The starting design was a 126-residue nanobody (VHH) directed against the hydrogenase 3 maturation endopeptidase HyCI from Phycisphaerae. It sat against a helical, largely nonpolar patch of the target, using side chains from all three of its CDR loops. Structures and effects on binding alike were estimated by computer modelling, and none was measured.

Target sequence: MGHRHSHDSGDSPQAPCGIDTPEHLAEHLAEVVRPSTVIVCVGNELCGDDGAGPAVARELAGSVPWEVCDAQTVPESFLMKIVNRRPASVVLVDGLDFAAPPGSVELFATDGLTGQGPSTHGPAPLAFLDVLAMVHPCPCAVLGIRPLRTEVGQGLSDEVRAGVDLVVSGFRLLAKAAS

Starting nanobody: QVQLVESGGGSVQAGGSLRLSCAASGNTSGILISGWFRQAPGKEREGVAALVWGFGLTYYADSVKGRFTVSLDNAKNTVYLQMNSLKPEDTALYYCAAAKKLKSPDFLGLEQFAYWGQGTQVTVSA

In silico complex, binder last:
């Protein structure tokens, strides 16, 4: 359910679009990715499937034309570095617990996620996007990978590994099509 | 429900320093931005400094840049305003403010903040 969704109601987040191939993901990414896009990958590698974002960052680094920021658990520490690149858009890659099987990949518009994040003093992905929107307004999207488990010391589940591979392949296809 | 309590006000001669503190209590989870405002007699309340929690972002009114520093002690939920090289023009009632959401790119604007302290007096004599 996320916040709320329906194709007709317009509530957010958007209903899942059945992204199950790299080609479908590349098509969706093409709507938001620009030459100066920054990809921000968030997650905790020590906590099972919460390492999906950092895993995407490691595999994309040096193999796509876009800046890839491996922000780990501290995206707020990278905010001004990202802003100083003056990106035309930002894609945040994070583990999201949305209504789909583990390993599922979906691309969400940010207006569908506002107000749903954790409410601590530390950086939540939503707080990062809220601050970014105020200091450098630009199109943003969240690429979610649905976790199976996030317990300490487990590494990525097979399901999330497949989701990470899907995300990496989608970006690489988009990069090839853009060249 | 966030309660904000300022302390550290007082009287000082021009050129002196003071450090204001703003302790936050109650439901402090999710505070994203804090600010310091001041109101001199006969004047409107104006933004002095702001800090976005966790992001290392600080903002200052032109009149205090280089003299005042805002900082946060996350463990104590306390925001500080270090005021150096104080001038008689800095005399005012200083308020702490906070919010859990950003409403405006004007981080020193009154409308940005939802929670307010009662104020602490700073008096700077010539």
């Amino acid at each position: 359910m996320g916040h709320r969704h329906s194709h007709d109601s317009g509530d957010s987040p958007q209903a899942p679009c059945g992204i199950d191939t790299p080609e479908h993901l590349a098509e969706h990414l093409a709507e938001v990715v620009r030459p100066s896009t920054v990809i921000v990958c968030v997650g905790n590698e020590l906590c099972g499937d919460d390492g999906a974002g950092p895993a995407v960052a490691r595999e994309l680094a040096g193999s796509v034309p876009w800046e890839v920021c491996d922000a780990q658990t501290v995206p707020e520490s990278f905010l001004m570095k990202i802003v100083n690149r003056r990106p035309a858009s930002v894609v945040l890659v994070d583990g999201l617990d949305f209504a789909a099987p583990p390993g599922s990949v979906e691309l969400f518009a940010t207006d569908g996620l506002t107000g749903q994040g954790p409410s601590t003093h530390g950086p939540a992905p939503l707080a990062f996007l809220d601050v970014l929107a105020m200091v450098h307004p630009c199109p943003c999207a969240v690429l979610g990978i649905r976790p199976l488990r996030t317990e300490v010391g487990q590494g990525l589940s097979d399901e999330v590994r497949a989701g990470v591979d899907l995300v990496v392949s989608g970006f690489r296809l988009l990069a090839k099509a853009a060249s | 429900q966030v309660q904000l309590v300022e302390s550290g006000g007082g009287s000082v001669q021009a050129g002196g320093s003071l450090r204001l503190s703003c302790a936050a209590s109650g439901n402090t989870s999710g505070i994203l931005i804090s600010g310091w405002f001041r109101q001199a007699p006969g004047k409107e309340r104006e933004g002095v400094a702001a800090l976005v929690w966790g992001f290392g972002l600080t903002y200052y009114a032109d009149s205090v840049k280089g003299r005042f520093t805002v900082s946060l002690d996350n463990a104590k939920n306390t925001v500080y305003l270090q005021m150096n090289s104080l001038k008689p023009e800095d005399t005012a009632l200083y308020y702490c403010a906070a919010a859990k959401k950003l409403k405006s790119p004007d981080f020193l604007g009154l409308e940005q903040f939802a929670y307010w302290g009662q104020g602490t007096q700073v008096t700077v004599s010539a």

Residues are numbered sequentially along each chain, not by an antibody scheme. In CDR1, Leu32 rested on target Val131. In CDR2, Phe55 lay against target Glu76, Leu79, Ala127, Phe128 and Val131, while Leu57 met target Leu79 and Met80. From CDR3, Leu102, Pro105 and Phe107 gathered around target Met134, with Leu102 also reaching Val131 and Phe107 reaching Val135. Each new design was compared with its parent, the best design up to that point, and all changes were in the nanobody.

## Design 1

Leu102→Arg replaced a CDR3 side chain that lay against target Val131 and Met134. The modelled interface deteriorated sharply, and the nanobody could no longer be placed with confidence. Although target Asp130 offered an opposite charge nearby, a long, charged arginine was probably a poor substitute for leucine against two hydrophobic residues.

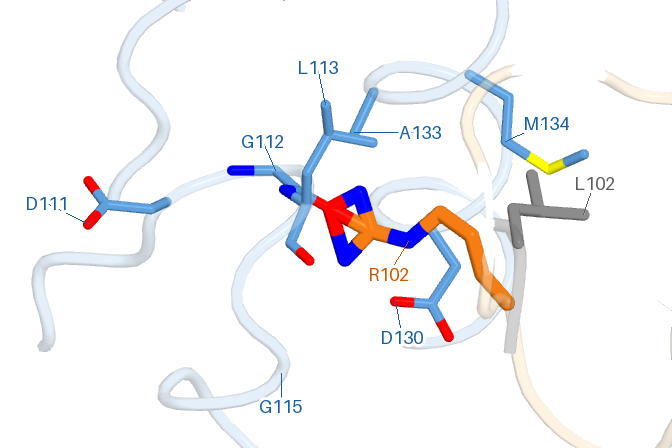
Leu102→Arg is shown near target Asp130, Ala133 and Met134, with the old side chain gray, the new one orange and target residues blue. These views use one predicted model apiece and draw its polar contacts as dashes; only those that persist from model to model count as bonds in the text.

## Design 2

Gly54→Leu/Ser104→Gly altered two residues at the rim of the interface, where Gly54 grazed target Glu76 and Ser104 grazed target Met134. Predicted affinity was much lower, and no reliable pose emerged. Leucine may have crowded the CDR2 turn, or glycine may have loosened CDR3, but the two effects could not be separated.

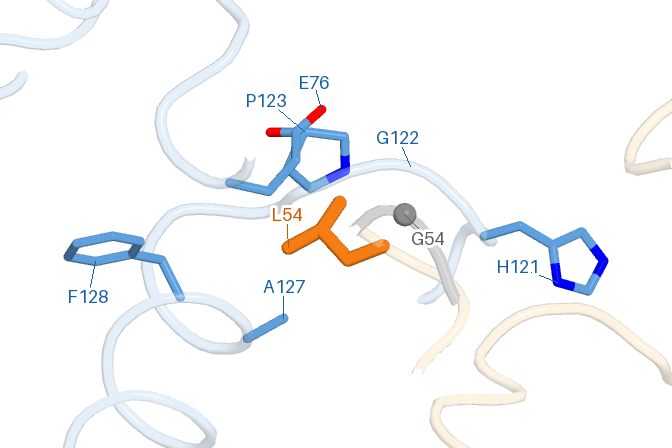
Gly54→Leu is overlaid on the parent's pose near target Glu76, Ala127 and Phe128.

## Design 3

Glu111→Ser removed a negative charge from a CDR3 position that had no consistent contact with the target. The change was predicted to be neutral. Serine also stayed clear of the target, which suggested that this side chain mattered little to the interface. The starting design remained the parent.

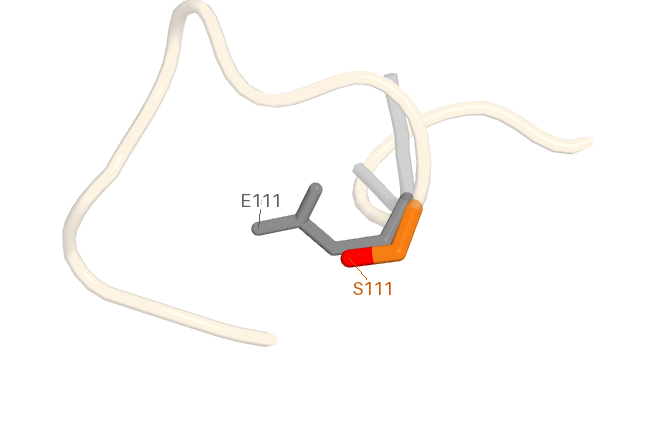
Glu111→Ser is shown with no target residue close enough to be drawn.

## Design 4

Leu32→Thr/Leu57→Asp exchanged two leucines for smaller, polar residues. Leu32 had contacted target Val131, and Leu57 had contacted target Leu79 and Met80. The pair was predicted to diminish binding greatly, leaving the complex without a well-defined arrangement. Both changes removed nonpolar surface, and burying an aspartate beside leucine and methionine would be costly, although either change could have been responsible.

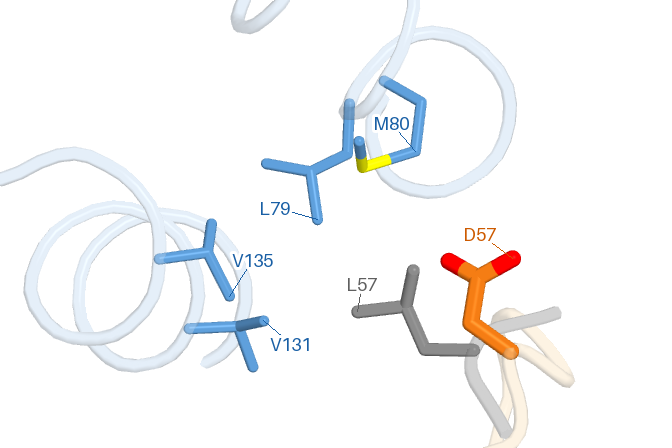
Leu57→Asp is overlaid on the parent's pose near target Leu79, Met80, Val131 and Val135.

## Design 5

In Ile31→Tyr/Phe107→Arg, the first change fell on a CDR1 residue with no regular target contact, and the second on a CDR3 ring that covered target Met134 and Val135. This combination was predicted to be strongly deleterious. The model found no convincing way to dock it. Placing a charge where a ring had shielded hydrophobic side chains was the likelier cause, but an effect of tyrosine on CDR1 was not excluded.

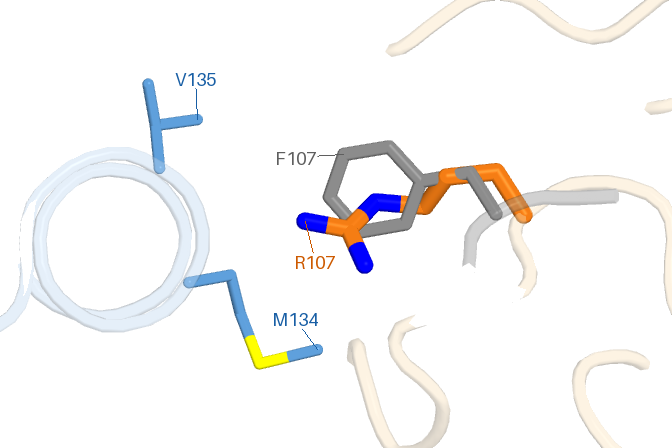
Phe107→Arg is shown beside target Met134 and Val135.

## Design 6

Gly30→Gln/Gly54→Lys gave side chains to two glycines. Gly30 had made no lasting contact, and Gly54 had only brushed target Glu76. Predicted affinity was lower than for the parent. Gln30 remained off the target, while Lys54 now lay against Glu76, so the added contact between oppositely charged residues did not explain the result. One or both glycines may have allowed a loop shape that other residues adopt less easily.

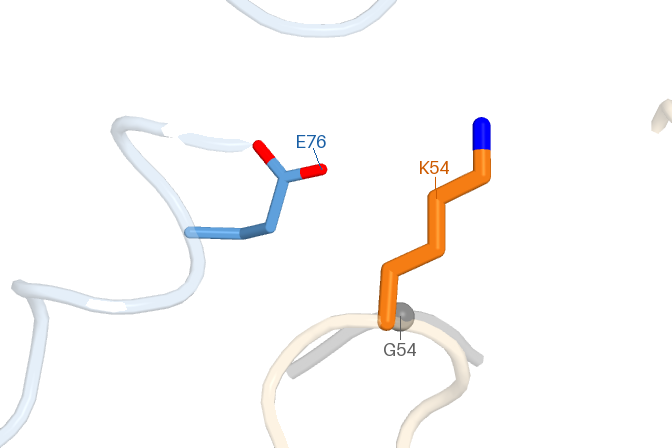
Gly54→Lys is shown beside target Glu76.

## Design 7

Ser29→Gln/Leu102→Val lengthened a CDR1 residue that had no stable contact and shortened the CDR3 residue on target Val131 and Met134. The modelled interface improved, and this design became the parent. Val102 kept both contacts and added target Asp130, whereas Gln29 stayed away from the target. A more compact hydrophobic side chain may have let CDR3 settle closer to the helix, though neither change was tested alone.

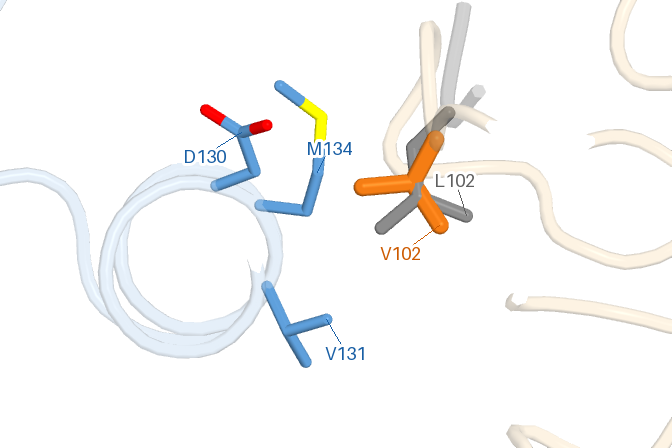
Leu102→Val is shown with target Asp130, Val131 and Met134.

## Design 8

Leu32→Phe/Leu57→Ser enlarged one leucine and shrank the other. In the new parent, Leu32 touched target Ala127 and Val131, and Leu57 touched target Met80. A large drop in affinity was predicted, and the binding pose became uncertain. The ring may have been too bulky at position 32, serine may have left Met80 uncovered, or both.

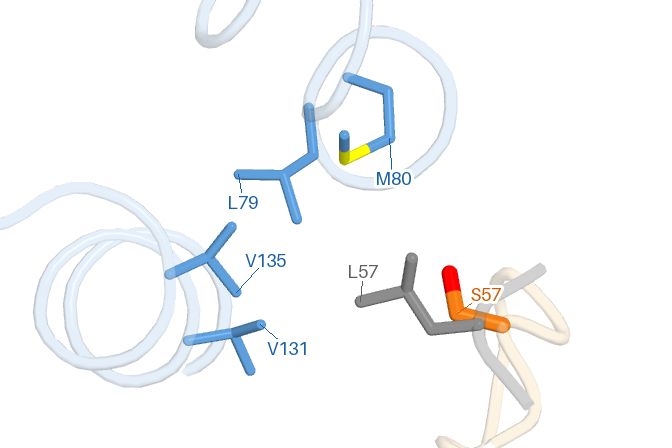
Leu57→Ser is overlaid on the parent's pose near target Leu79, Met80, Val131 and Val135.

## Design 9

Phe55→Val/Leu57→Phe moved the aromatic ring two positions along CDR2. Phe55 had spanned target Glu76, Leu79, Phe128 and Val131, while Leu57 had rested on target Met80. The modelled interface deteriorated severely, with no dependable placement of the nanobody. Both positions stayed hydrophobic, so shape probably mattered. Valine could hardly span the same surface as Phe55, and the new ring at position 57 may itself have fitted poorly.

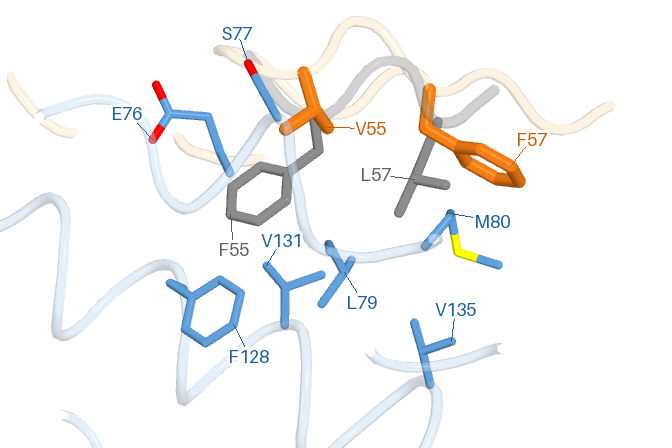
Phe55→Val/Leu57→Phe is overlaid on the parent's pose near target Glu76, Leu79, Met80, Phe128 and Val131.

## Design 10

Ser104→Ile put a branched hydrophobic side chain at a CDR3 position that only skimmed target Met134. It was predicted to diminish binding substantially. Ile104 made no more contact than serine had, while Val102 lost its contact with target Val131 and Phe107 lost its contact with target Val135. Isoleucine therefore appeared to shift the loop, disturbing its neighbours and contributing little itself.

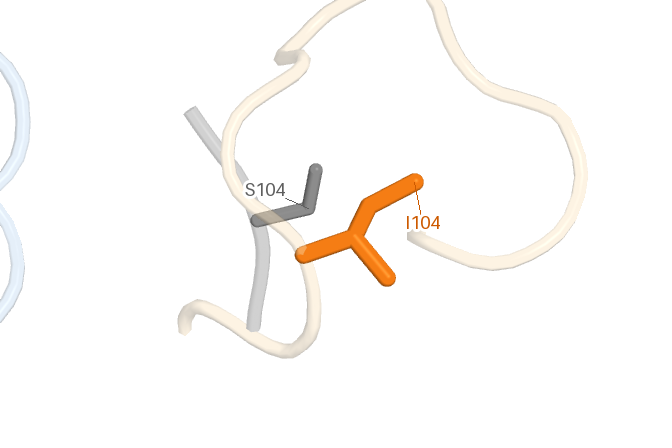
Ser104→Ile is shown with the parent overlaid on the new pose and no target residue close enough to be drawn.

## Design 11

Val102→Trp introduced the largest side chain where valine had met target Asp130, Val131 and Met134. Predicted affinity was far lower, and the model did not settle on a trustworthy complex. The indole ring presumably needed more room than was available between CDR3 and the helix. Hydrophobicity alone did not seem sufficient at this position.

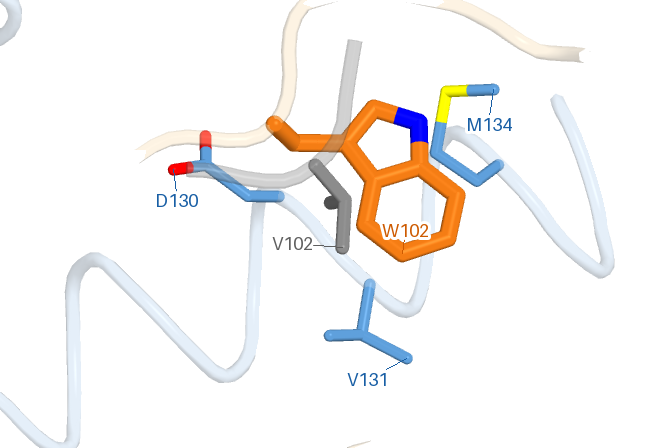
Val102→Trp is shown near target Asp130, Val131 and Met134.

## Design 12

Val102→Pro replaced the same valine, on target Asp130, Val131 and Met134, with a residue whose side chain closes onto the backbone. This change was predicted to boost binding, and it was carried forward with Gln29 in the new parent. Pro102 contacted Asp130 and Met134 but no longer Val131, so broader contact did not account for the gain. The small, rigid ring may instead have held CDR3 in a shape suited to the helix.

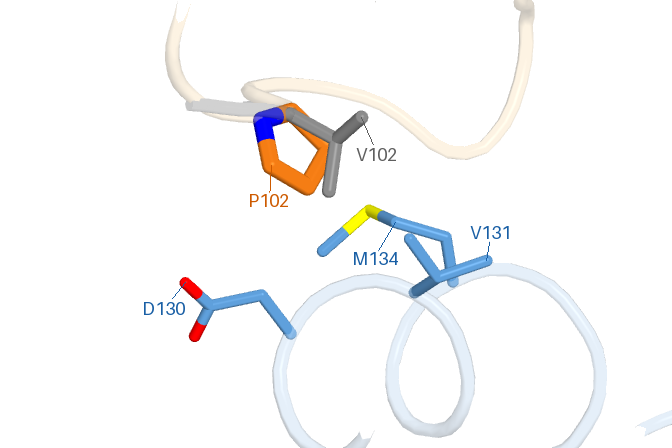
Val102→Pro is shown with target Asp130, Val131 and Met134.

## Design 13

Gly54→Leu/Pro105→Leu placed leucines at a glycine lightly touching target Glu76 and a proline lying against target Met134. The changes were predicted to be highly deleterious, and no credible pose remained. Glycine permits unusual backbone angles and proline restricts them, so either loop could have changed shape. Gly54→Leu had also been part of design 2, but its individual effect was still unresolved.

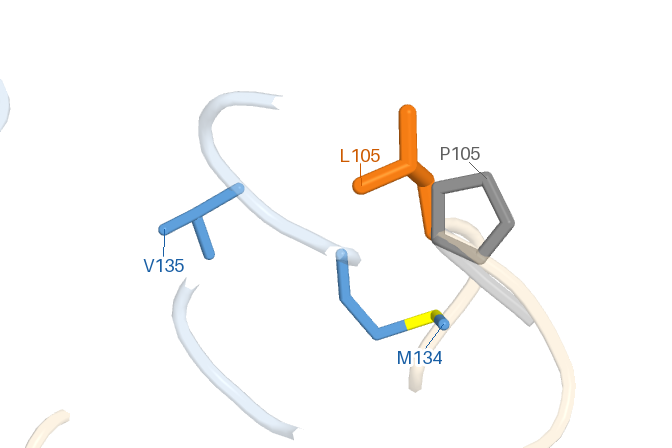
Pro105→Leu is overlaid on the parent's pose near target Met134 and Val135.

## Design 14

Pro102→Tyr/Pro105→Val replaced two CDR3 prolines, both of which contacted target Met134, with Pro102 also reaching target Asp130. The modelled interface deteriorated markedly, to the point that the nanobody's position was unclear. Tyrosine may have been too large for position 102, as arginine and tryptophan had seemed to be. Losing both prolines could also have made the loop more flexible.

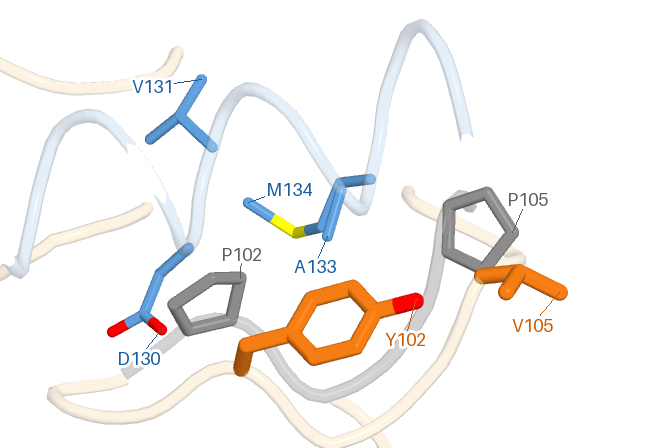
Pro102→Tyr/Pro105→Val is shown near target Asp130, Val131, Ala133 and Met134.

## Design 15

Leu32→Met exchanged the branched CDR1 side chain on target Val131 for an unbranched one of similar size. Predicted affinity was lower. Met32 contacted target Ala127 instead of Val131, suggesting that the more flexible side chain gave up a snug fit that leucine had provided.

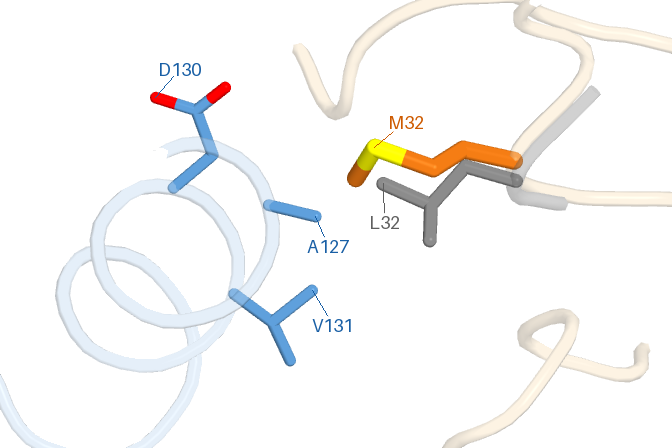
Leu32→Met is shown with target Ala127, Asp130 and Val131.

## Design 16

Leu32→Tyr put an aromatic ring and a hydroxyl group in place of the leucine on target Val131. The change was predicted to be very deleterious and yielded no reliable complex. Tyrosine was probably too bulky or too polar for the site. Together with the methionine result, this pointed to a preference for leucine's particular shape.

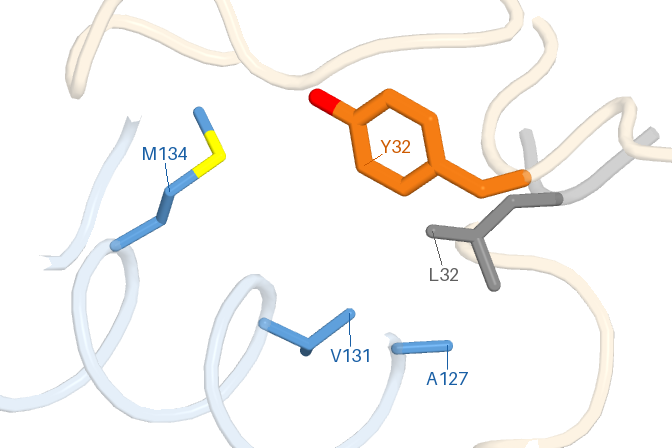
Leu32→Tyr is shown near target Ala127, Val131 and Met134.

## Final design and target preferences

Design 12 was the best overall, differing from the start by Ser29→Gln/Leu102→Pro. Its interface was modelled with confidence, and its predicted affinity was higher than that of the starting design.

Final nanobody: QVQLVESGGGSVQAGGSLRLSCAASGNTQGILISGWFRQAPGKEREGVAALVWGFGLTYYADSVKGRFTVSLDNAKNTVYLQMNSLKPEDTALYYCAAAKKPKSPDFLGLEQFAYWGQGTQVTVSA

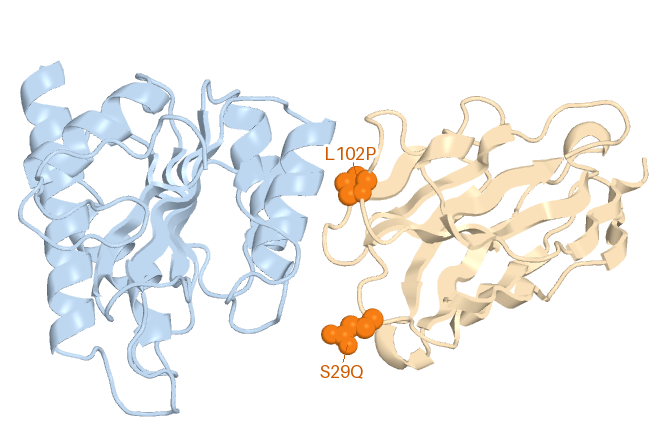
The final complex is shown with the target pale blue, the nanobody pale orange and the side chains at positions 29 and 102 as orange spheres.

The predictions favored closely fitted nonpolar side chains over this helical patch. Nanobody Phe55 made the broadest contact, across target Glu76, Leu79, Ala127, Phe128 and Val131. Leu32 and Val52 also met target Val131, and Leu57 covered target Met80. In CDR3, Pro102, Pro105 and Phe107 surrounded target Met134, extending to Asp130 on one side and Val135 on the other.

Single changes gave the clearest guidance, favoring a compact residue at position 102, preferably proline, along with leucine at 32 and serine over isoleucine at 104. Evidence for keeping Gly54, Phe55, Leu57, Pro105 and Phe107 came from paired changes and was less certain, while position 111 tolerated serine. Overall, the predictions argued against charged or small polar residues at the hydrophobic contacts, large rings at positions 32 and 102, and extra bulk at the rim of the interface.